# Editing a nanobody against a MerR-type HTH protein

The target is a bacterial HTH merR-type domain-containing protein.

Target sequence: MDIKKLYYSIGEVSKMTGLKQYVLRYWETEFKQLKPQKNRSGNRTYRQADIDTILTIKSLLYDKKFTIVGARKQLNSGVEGMGDGEEGSTSSGMSEKQKTALGEIKEELQKILDIIAE

Starting nanobody (VHH), numbered sequentially rather than by an antibody scheme: EVQLLESGGGLVQPGGSLRLSCAASGFTFSKSWMSWVRQAPGKGPEWVSAIDKDGDEGDYADSVKGRFTISRDNSKNTLYLQMNSLRAEDTAVYYCAKIVFGPPPKFEYRGQGTLVTVSS

The predicted pose of the binder on its target:
């Protein structure tokens, strides 16, 4: 049954994103916004929000040619995210405008990923 | 300069085992993520496995998962690959590599490699 999946394994995320597992683990060390939970066995469990973050990082690095430092800065701003250098917090302090803009960015990135995914 | 010296290859029958070693120098091994890459005759390089800097987690190509185990000893600046249940398609020159992370990751390998031949 494939109605709704709440959690994904690193192997599943690797297949979904086209990224090797060691790349995903490395990004975890470089991007604080990527903090998947671990289950009782110590295995990473990814939520949709984690996958959205991974897809955003992938687009910034591979499609938009950001450096890792630039991509980290973009994610830390957490706002209208279409331009570099916007200040913002990724914590619970986001305005309604910021939340709406982030949602639109996530939707657009998902459309792009659907085209690129092979 | 990064220097990597692979050893432990040889001729083995299908189903056999080998353990490869890689002595590293010229960089801070304990801060580097490491990988094994192989090249079969007449083919391009193929990624085999990667390991984080602390040796906590290994990652494997589907073709070797469950048969190969990557490990490291940071006190000896040495990377290992335990290869079990070897198959003819595992025949290749095996190189150890430092991972340079960027989009995409690149593998810096400088050694001569070590030849593994799996033949019945």
């Amino acid at each position: 049954m494939d109605i709704k999946k709440l959690y994904y394994s690193i192997g599943e995320v690797s297949k979904m994103t086209g990224l090797k597992q060691y790349v995903l683990r490395y990004w975890e060390t470089e991007f604080k916004q990527l903090k998947p939970q671990k289950n009782r066995s110590g295995n990473r469990t990814y939520r949709q929000a984690d996958i959205d973050t991974i897809l955003t990082i992938k687009s910034l690095l591979y499609d938009k040619k950001f450096t890792i430092v630039g991509a980290r800065k973009q994610l830390n701003s957490g706002v209208e995210g279409m331009g570099d250098g916007e200040e913002g917090s990724t914590s619970s302090g986001m305005s309604e405008k910021q939340k709406t803009a982030l949602g639109e960015i996530k939707e657009e990135l998902q459309k792009i990923l659907d085209i690129i995914a092979e | 300069e990064v220097q990597l010296l692979e050893s432990g290859g040889g001729l083995v029958q299908p189903g056999g085992s080998l353990r490869l070693s890689c002595a590293a120098s010229g960089f801070t091994f304990s801060k580097s993520w490491m990988s094994w890459v192989r090249q079969a005759p007449g083919k391009g390089p193929e990624w085999v496995s990667a390991i984080d800097k602390d040796g906590d987690e290994g990652d494997y190509a589907d073709s070797v998962k469950g048969r190969f185990t990557i490990s490291r000893d940071n006190s000896k600046n040495t990377l290992y690959l335990q290869m079990n249940s070897l198959r003819a398609e595992d025949t290749a020159v095996y190189y150890c590599a430092k991972i340079v992370f960027g989009p995409p990751p690149k593998f810096e390998y400088r050694g001569q490699g070590t030849l593994v031949t799996v033949s019945s």

All structures and outcomes here are computed predictions, not measurements, and may not reflect real binding.

## 1. F101→R/F107→D

Modeling suggests that, with F101→R/F107→D, the binder loses affinity relative to the parent, meaning the best design so far (here, the starting nanobody). In the parent, both CDR3 phenylalanines rest against target Y22, and F101 also meets target Y26. The variant cannot be placed reliably on the target. Charged side chains probably make poor substitutes for these rings, although either edit could be responsible.

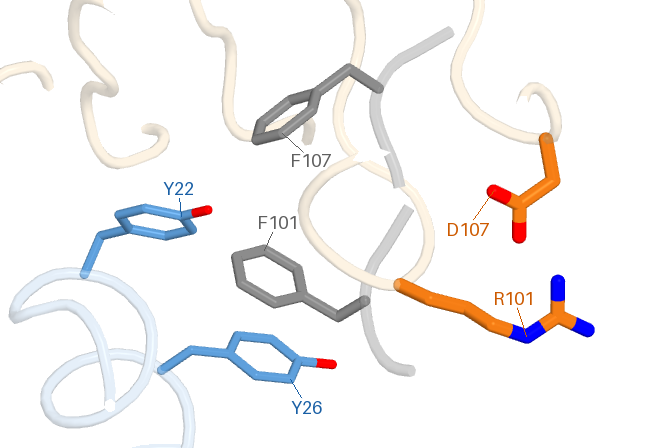
F101→R/F107→D overlaid on the parent's pose, with old side chains in gray, new ones in orange, and target Y22 and Y26 in blue. Only one of the repeated predictions is pictured each time, with dashes for its possible hydrogen bonds; a bond that most other predictions lack is treated as absent in the text.

## 2. F101→L/F107→S

The model estimates that F101→L/F107→S greatly diminishes binding. The same two rings are removed, this time without adding charge, and again no dependable pose emerges. Leucine is hydrophobic but lacks a flat face, while serine is small and polar. This suggests that the target's tyrosines favor an aromatic partner at one or both positions.

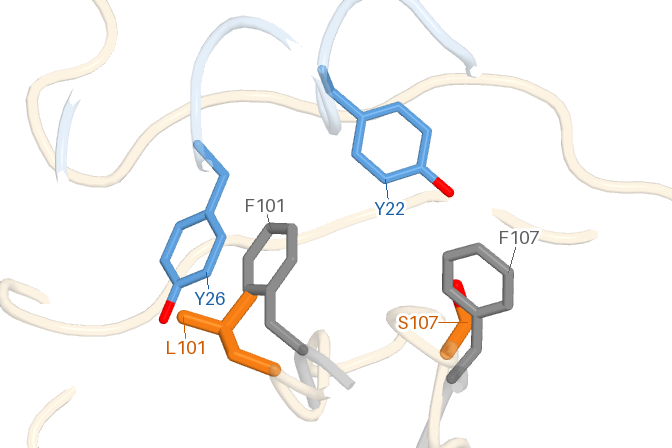
F101→L/F107→S overlaid on the parent's pose beside target Y22 and Y26.

## 3. W33→I/D59→M

The predicted verdict on W33→I/D59→M is sharply reduced binding. In the parent, W33 of CDR1 spans target Y22, R25 and Y26, while D59 of CDR2 hydrogen-bonds to the backbone of target Q21 and Y22. Isoleucine offers much less surface than tryptophan, and methionine is a poor hydrogen-bond acceptor. Either loss could explain why the variant has no well-defined placement.

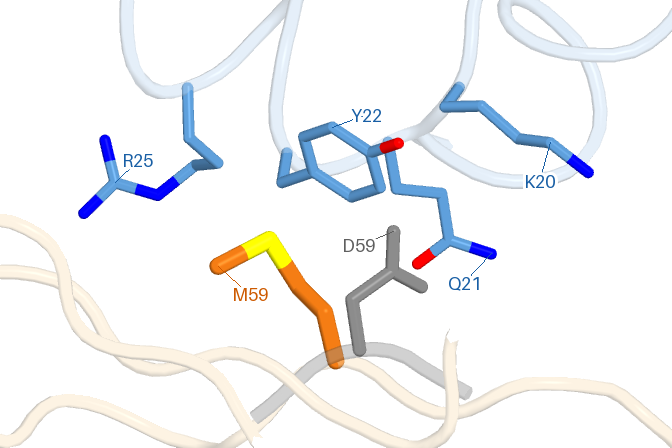
D59→M with target K20, Q21, Y22 and R25.

## 4. P103→W

As a result of P103→W, predicted affinity decreases steeply. The parent's P103, in CDR3, lies against L61 and Y62 on a target helix. Tryptophan could offer these residues more nonpolar surface, but it also needs more room and gives up proline's backbone restraint. The loop in this parent may not accommodate that trade, though there is no trustworthy pose to confirm it.

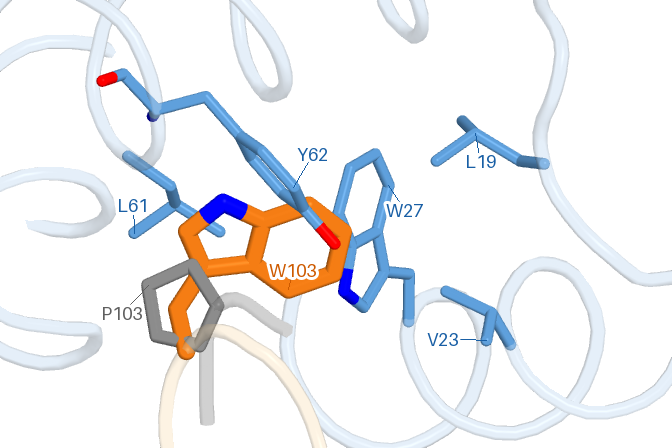
P103→W overlaid on the parent's pose near target L19, V23, W27, L61 and Y62.

## 5. D59→A

After D59→A, computed binding is far worse than the parent's. Alanine removes the carboxylate that can accept hydrogen bonds from the backbone of target Q21 and Y22, and the binder's placement becomes uncertain. Those target residues begin a helix, where exposed backbone NH groups commonly welcome an aspartate. This single edit shows that binder D59 matters in its own right, plausibly by capping the helix.

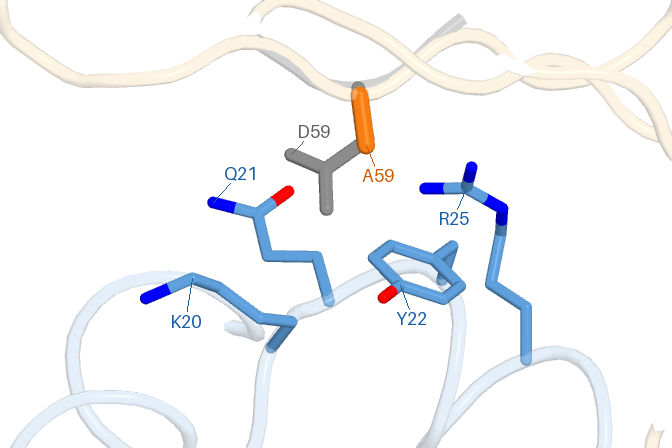
D59→A overlaid on the parent's pose beside target K20, Q21, Y22 and R25.

## 6. P103→L/P104→F

The complex bearing P103→L/P104→F is predicted to be much looser than the parent's. Both binder prolines originally touch target Y62, and P103 also reaches target L61. Their larger hydrophobic replacements yield no convincing pose. Consecutive prolines stiffen a loop, so losing both may cost more in CDR3 shape than the added surface can repay.

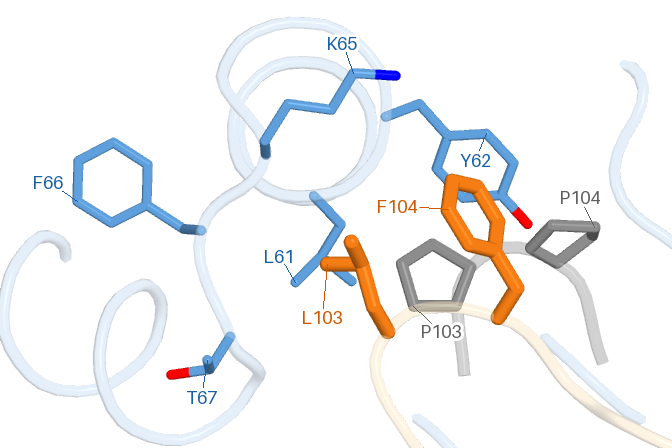
P103→L/P104→F overlaid on the parent's pose near target L61, Y62, K65, F66 and T67.

## 7. W33→L

Modeling suggests that, with W33→L, the binder loses much of its affinity. Here the tryptophan covering target Y22, R25 and Y26 is replaced alone, and that is enough to leave the pose unresolved. Hydrophobicity by itself appears insufficient. A broad indole can lie against two tyrosines and an arginine at once, which leucine probably cannot.

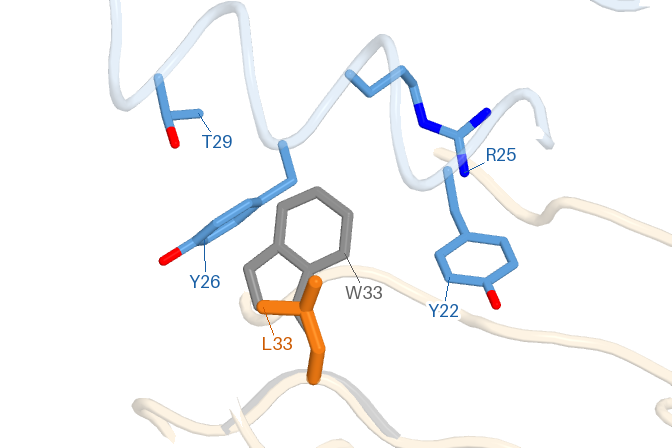
W33→L overlaid on the parent's pose beside target Y22, R25, Y26 and T29.

## 8. D52→N/V100→I

The model estimates that D52→N/V100→I boosts binding. Neither position 52 in CDR2 nor position 100 in CDR3 makes a persistent target contact, before or after. Elsewhere, however, binder G58 gains a backbone hydrogen bond to target R25. The benefit therefore seems indirect, perhaps through loop shape, and cannot be assigned to either edit alone. Both are carried forward in the new parent.

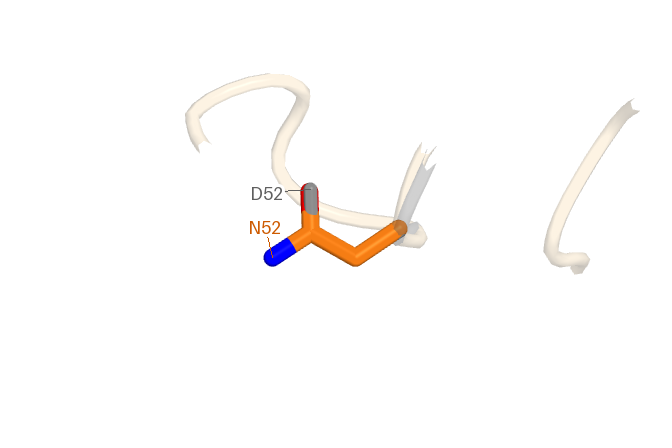
D52→N, with the earlier binder overlaid on the variant's pose and no target residue near enough to draw.

## 9. F101→R/P105→V

The computed verdict on F101→R/P105→V is greatly reduced binding. In the parent's CDR3, F101 contacts target Y22 and Y26, and P105 sits against target Y22 and V23. The variant has no reliable bound arrangement. Trading a ring for a charge while releasing a proline may disturb the packing around target Y22, but the two effects are not separated.

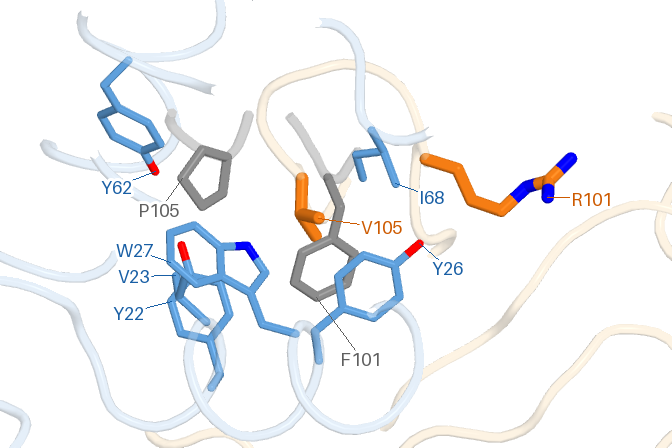
F101→R/P105→V with target Y22, V23, Y26, W27, Y62 and I68.

## 10. P103→W

As a result of P103→W, now on the parent carrying N52 and I100, modeled affinity decreases. The tryptophan contacts target L61 and Y62, just as the proline does. Meanwhile the pose shifts, and binder P105 loses touch with target V23. The larger side chain thus appears to disturb a neighbor without gaining any new partner.

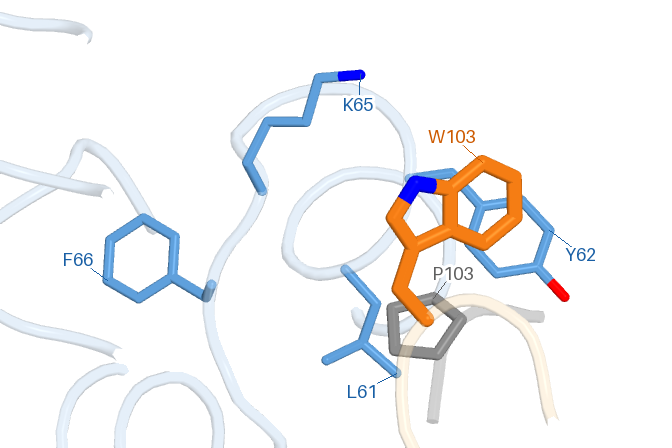
P103→W with target L61, Y62, K65 and F66.

## 11. A50→I

After A50→I, binding is expected to be far worse than the parent's. Binder A50, in CDR2, presents only a methyl group to target Y22, which is also surrounded by binder residues including W33, W47 and I99. With isoleucine, the model cannot settle on a pose. The branched side chain probably takes up space that the tyrosine needs.

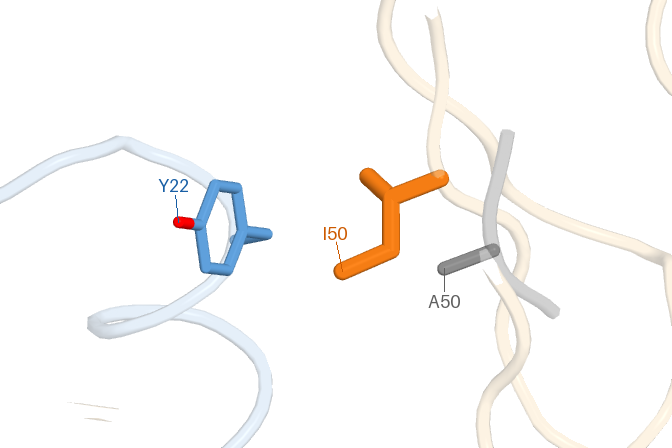
A50→I beside target Y22.

## 12. P103→W/E108→D

The modeled complex bearing P103→W/E108→D is likely looser than the parent's. In a shifted pose, binder W103 keeps the proline's partners, target L61 and Y62, and adds target L19 and W27. CDR3 position 108 has no consistent target contact with either acid. The contacts do not explain the decline: touching more residues need not mean a better fit.

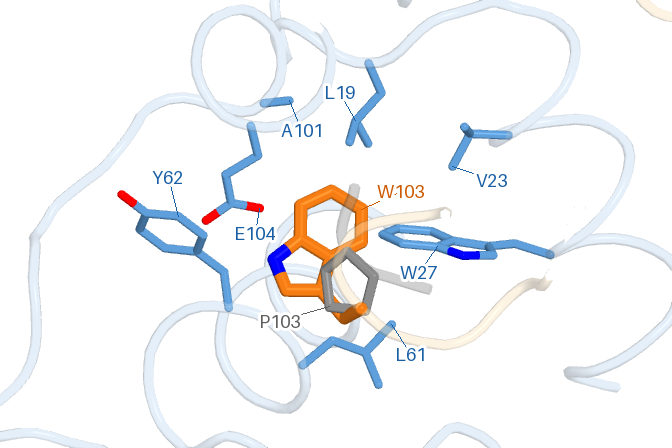
P103→W with target residues including L19, V23, W27, L61 and Y62.

## 13. S32→A/P103→W

Modeling suggests that, with S32→A/P103→W, the binder loses affinity. Position 32 in CDR1 makes no lasting target contact as serine or alanine. Binder W103 again reaches target L19 and W27 as well as L61 and Y62, but the pose moves and binder P105 separates from target Y22 and V23. The new packing may come at the expense of the old.

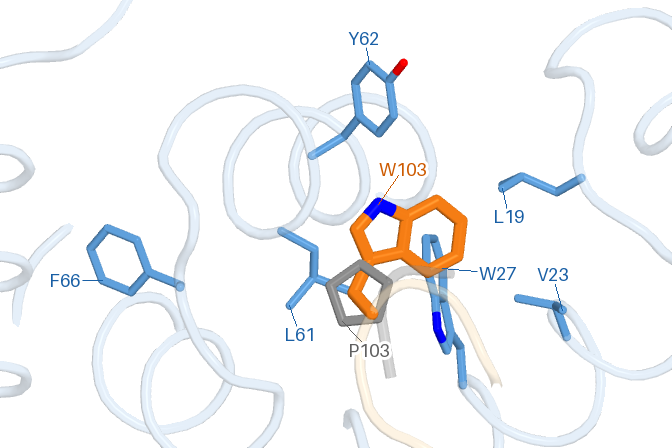
P103→W among target L19, V23, W27, L61, Y62 and F66.

## 14. D56→S/P103→W

The model estimates that D56→S/P103→W strongly diminishes binding. Binder W103 meets target L19, W27, L61 and Y62 in a shifted pose, and binder P105 loses target V23. Position 56 in CDR2 has no stable target contact in either form. The drop is larger than with P103→W alone on this parent, which points to an added cost from D56→S that the contacts leave unexplained.

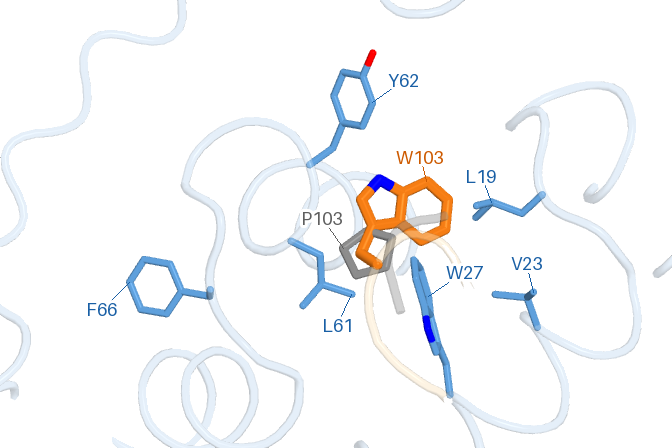
P103→W beside target L19, V23, W27, L61, Y62 and F66.

## 15. G58→I/D59→N

The predicted verdict on G58→I/D59→N is severely reduced binding. Both CDR2 positions form hydrogen bonds in the parent: G58 through its backbone to target R25, and D59 to the backbone of target Q21 and Y22. No credible pose remains. Isoleucine may disfavor a backbone shape that glycine allows, while asparagine can still accept hydrogen bonds but lacks the charge suited to the start of a helix.

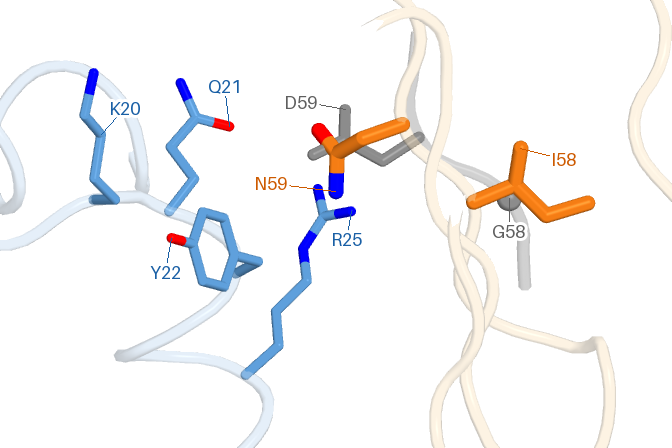
G58→I/D59→N with target K20, Q21, Y22 and R25.

## 16. D54→S/G102→T

As a result of D54→S/G102→T, predicted affinity increases. Binder G102 in CDR3 only grazes target Y62, and its replacement makes no sustained target contact. Nor does CDR2 position 54, before or after. The pose shifts, but direct contacts do not account for the gain. Threonine may restrict the loop's flexibility, or removing the aspartate's charge may help. Both edits pass into the new parent.

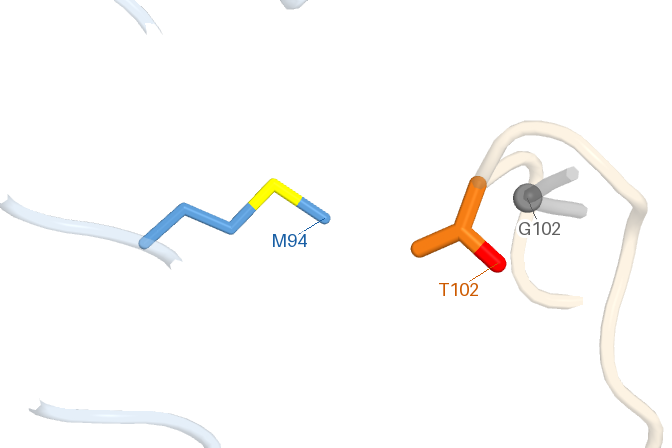
G102→T with target M94.

## 17. G58→F/P105→R

After G58→F/P105→R, modeled binding is much worse than the parent's. One edit adds a bulky ring where the binder's backbone bonds to target R25. The other puts a long, charged side chain where proline fits against target Y22 and V23. Either could be disruptive, and the variant's placement is too uncertain to tell which.

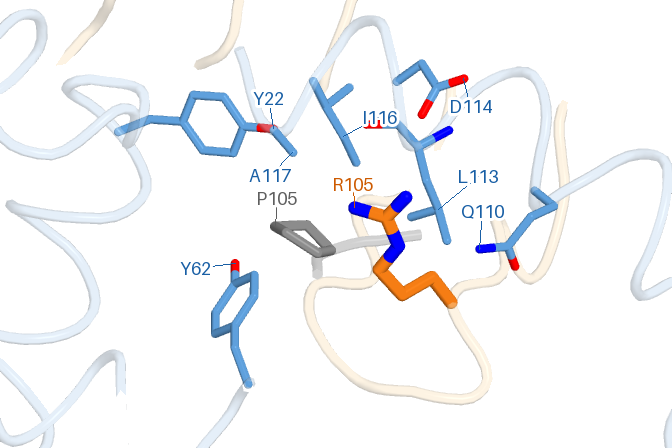
P105→R overlaid on the parent's pose near target residues including Y22, Y62, L113 and D114.

## 18. P103→W

With P103→W on the parent that now includes S54 and T102, the complex is predicted to be tighter. The pose shifts, and binder W103 retains target L61 and Y62 while adding target Y26, W27 and I68. This aromatic and aliphatic patch suits a large indole, and binder P105 keeps its hold on target Y22 and V23.

In the earlier variants with a defined pose, W103 engages neither Y26 nor I68 of the target. The parents in variants 10 and 18 differ only by D54→S/G102→T, so one or both of those edits probably let the ring seat differently. W103 is carried forward.

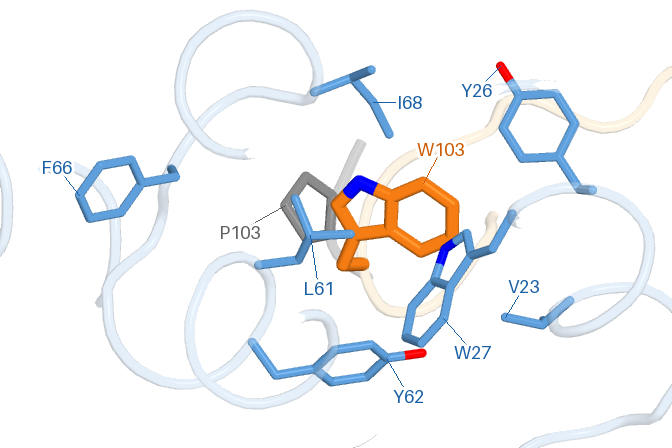
P103→W among target V23, Y26, W27, L61, Y62, F66 and I68.

## 19. D59→G

Modeling suggests that, with D59→G, the binder suffers a large loss of affinity. Glycine has no side chain to pack against target Q21 and Y22 or to bond with their backbone, and the pose is no longer well defined. As with alanine, the missing carboxylate is the likely cause, and the remodeled CDR3 does not compensate. The parent keeps D59.

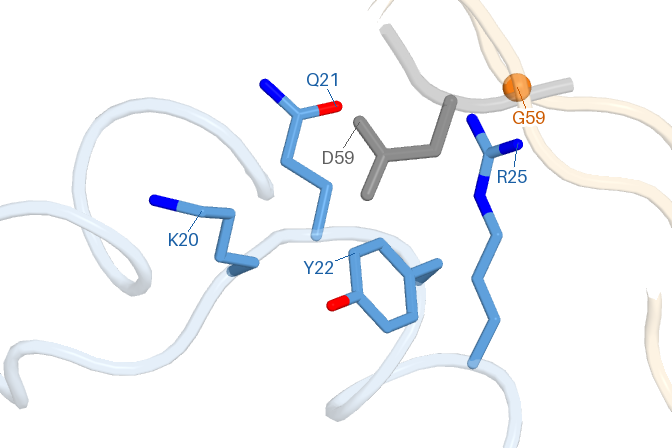
D59→G with target K20, Q21, Y22 and R25.

## The final design and what the target favors

The best design is variant 18, which carries D52→N/D54→S/V100→I/G102→T/P103→W. It is predicted to bind far better than the starting nanobody, and its interface is modeled with confidence.

Final sequence: EVQLLESGGGLVQPGGSLRLSCAASGFTFSKSWMSWVRQAPGKGPEWVSAINKSGDEGDYADSVKGRFTISRDNSKNTLYLQMNSLRAEDTAVYYCAKIIFTWPPKFEYRGQGTLVTVSS

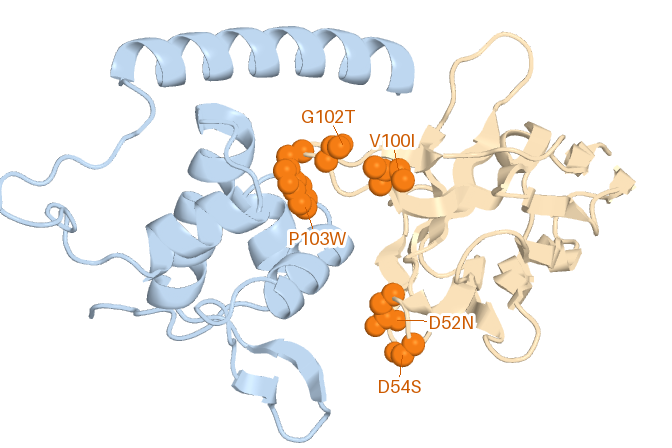
The whole final complex, with the target in pale blue, the binder in pale orange, and side chains that differ from the start as orange spheres.

The predictions favor a binder that surrounds target Y22, here using W33, W47, A50, D59, I99, F101 and P105. They prefer a broad aromatic ring at binder position 33, a small side chain at 50, and aspartate at 59 to meet the target's backbone. Binder F101, P104, P105 and G58 also look worth keeping, although each is changed only in paired edits. Binder F107 is absent from the final contacts, so its role is less certain.

On the polar side, binder E57 forms salt bridges with target R25 and R44, and G58 adds its backbone hydrogen bond to target R25. An acid at 57 suits those arginines, though no variant tests it.

Tryptophan at binder position 103 is favored for reaching target Y26, W27, L61, Y62 and I68, but only once D54→S/G102→T is present. That pair, like D52→N/V100→I, improves predicted binding without steady contacts of its own, so an edit that fails on one parent can be worth revisiting on another.

The predictions disfavor shrinking binder W33, crowding position 50, removing the carboxylate at 59, replacing both CDR3 phenylalanines, and adding bulk at 103 without the supporting loop edits.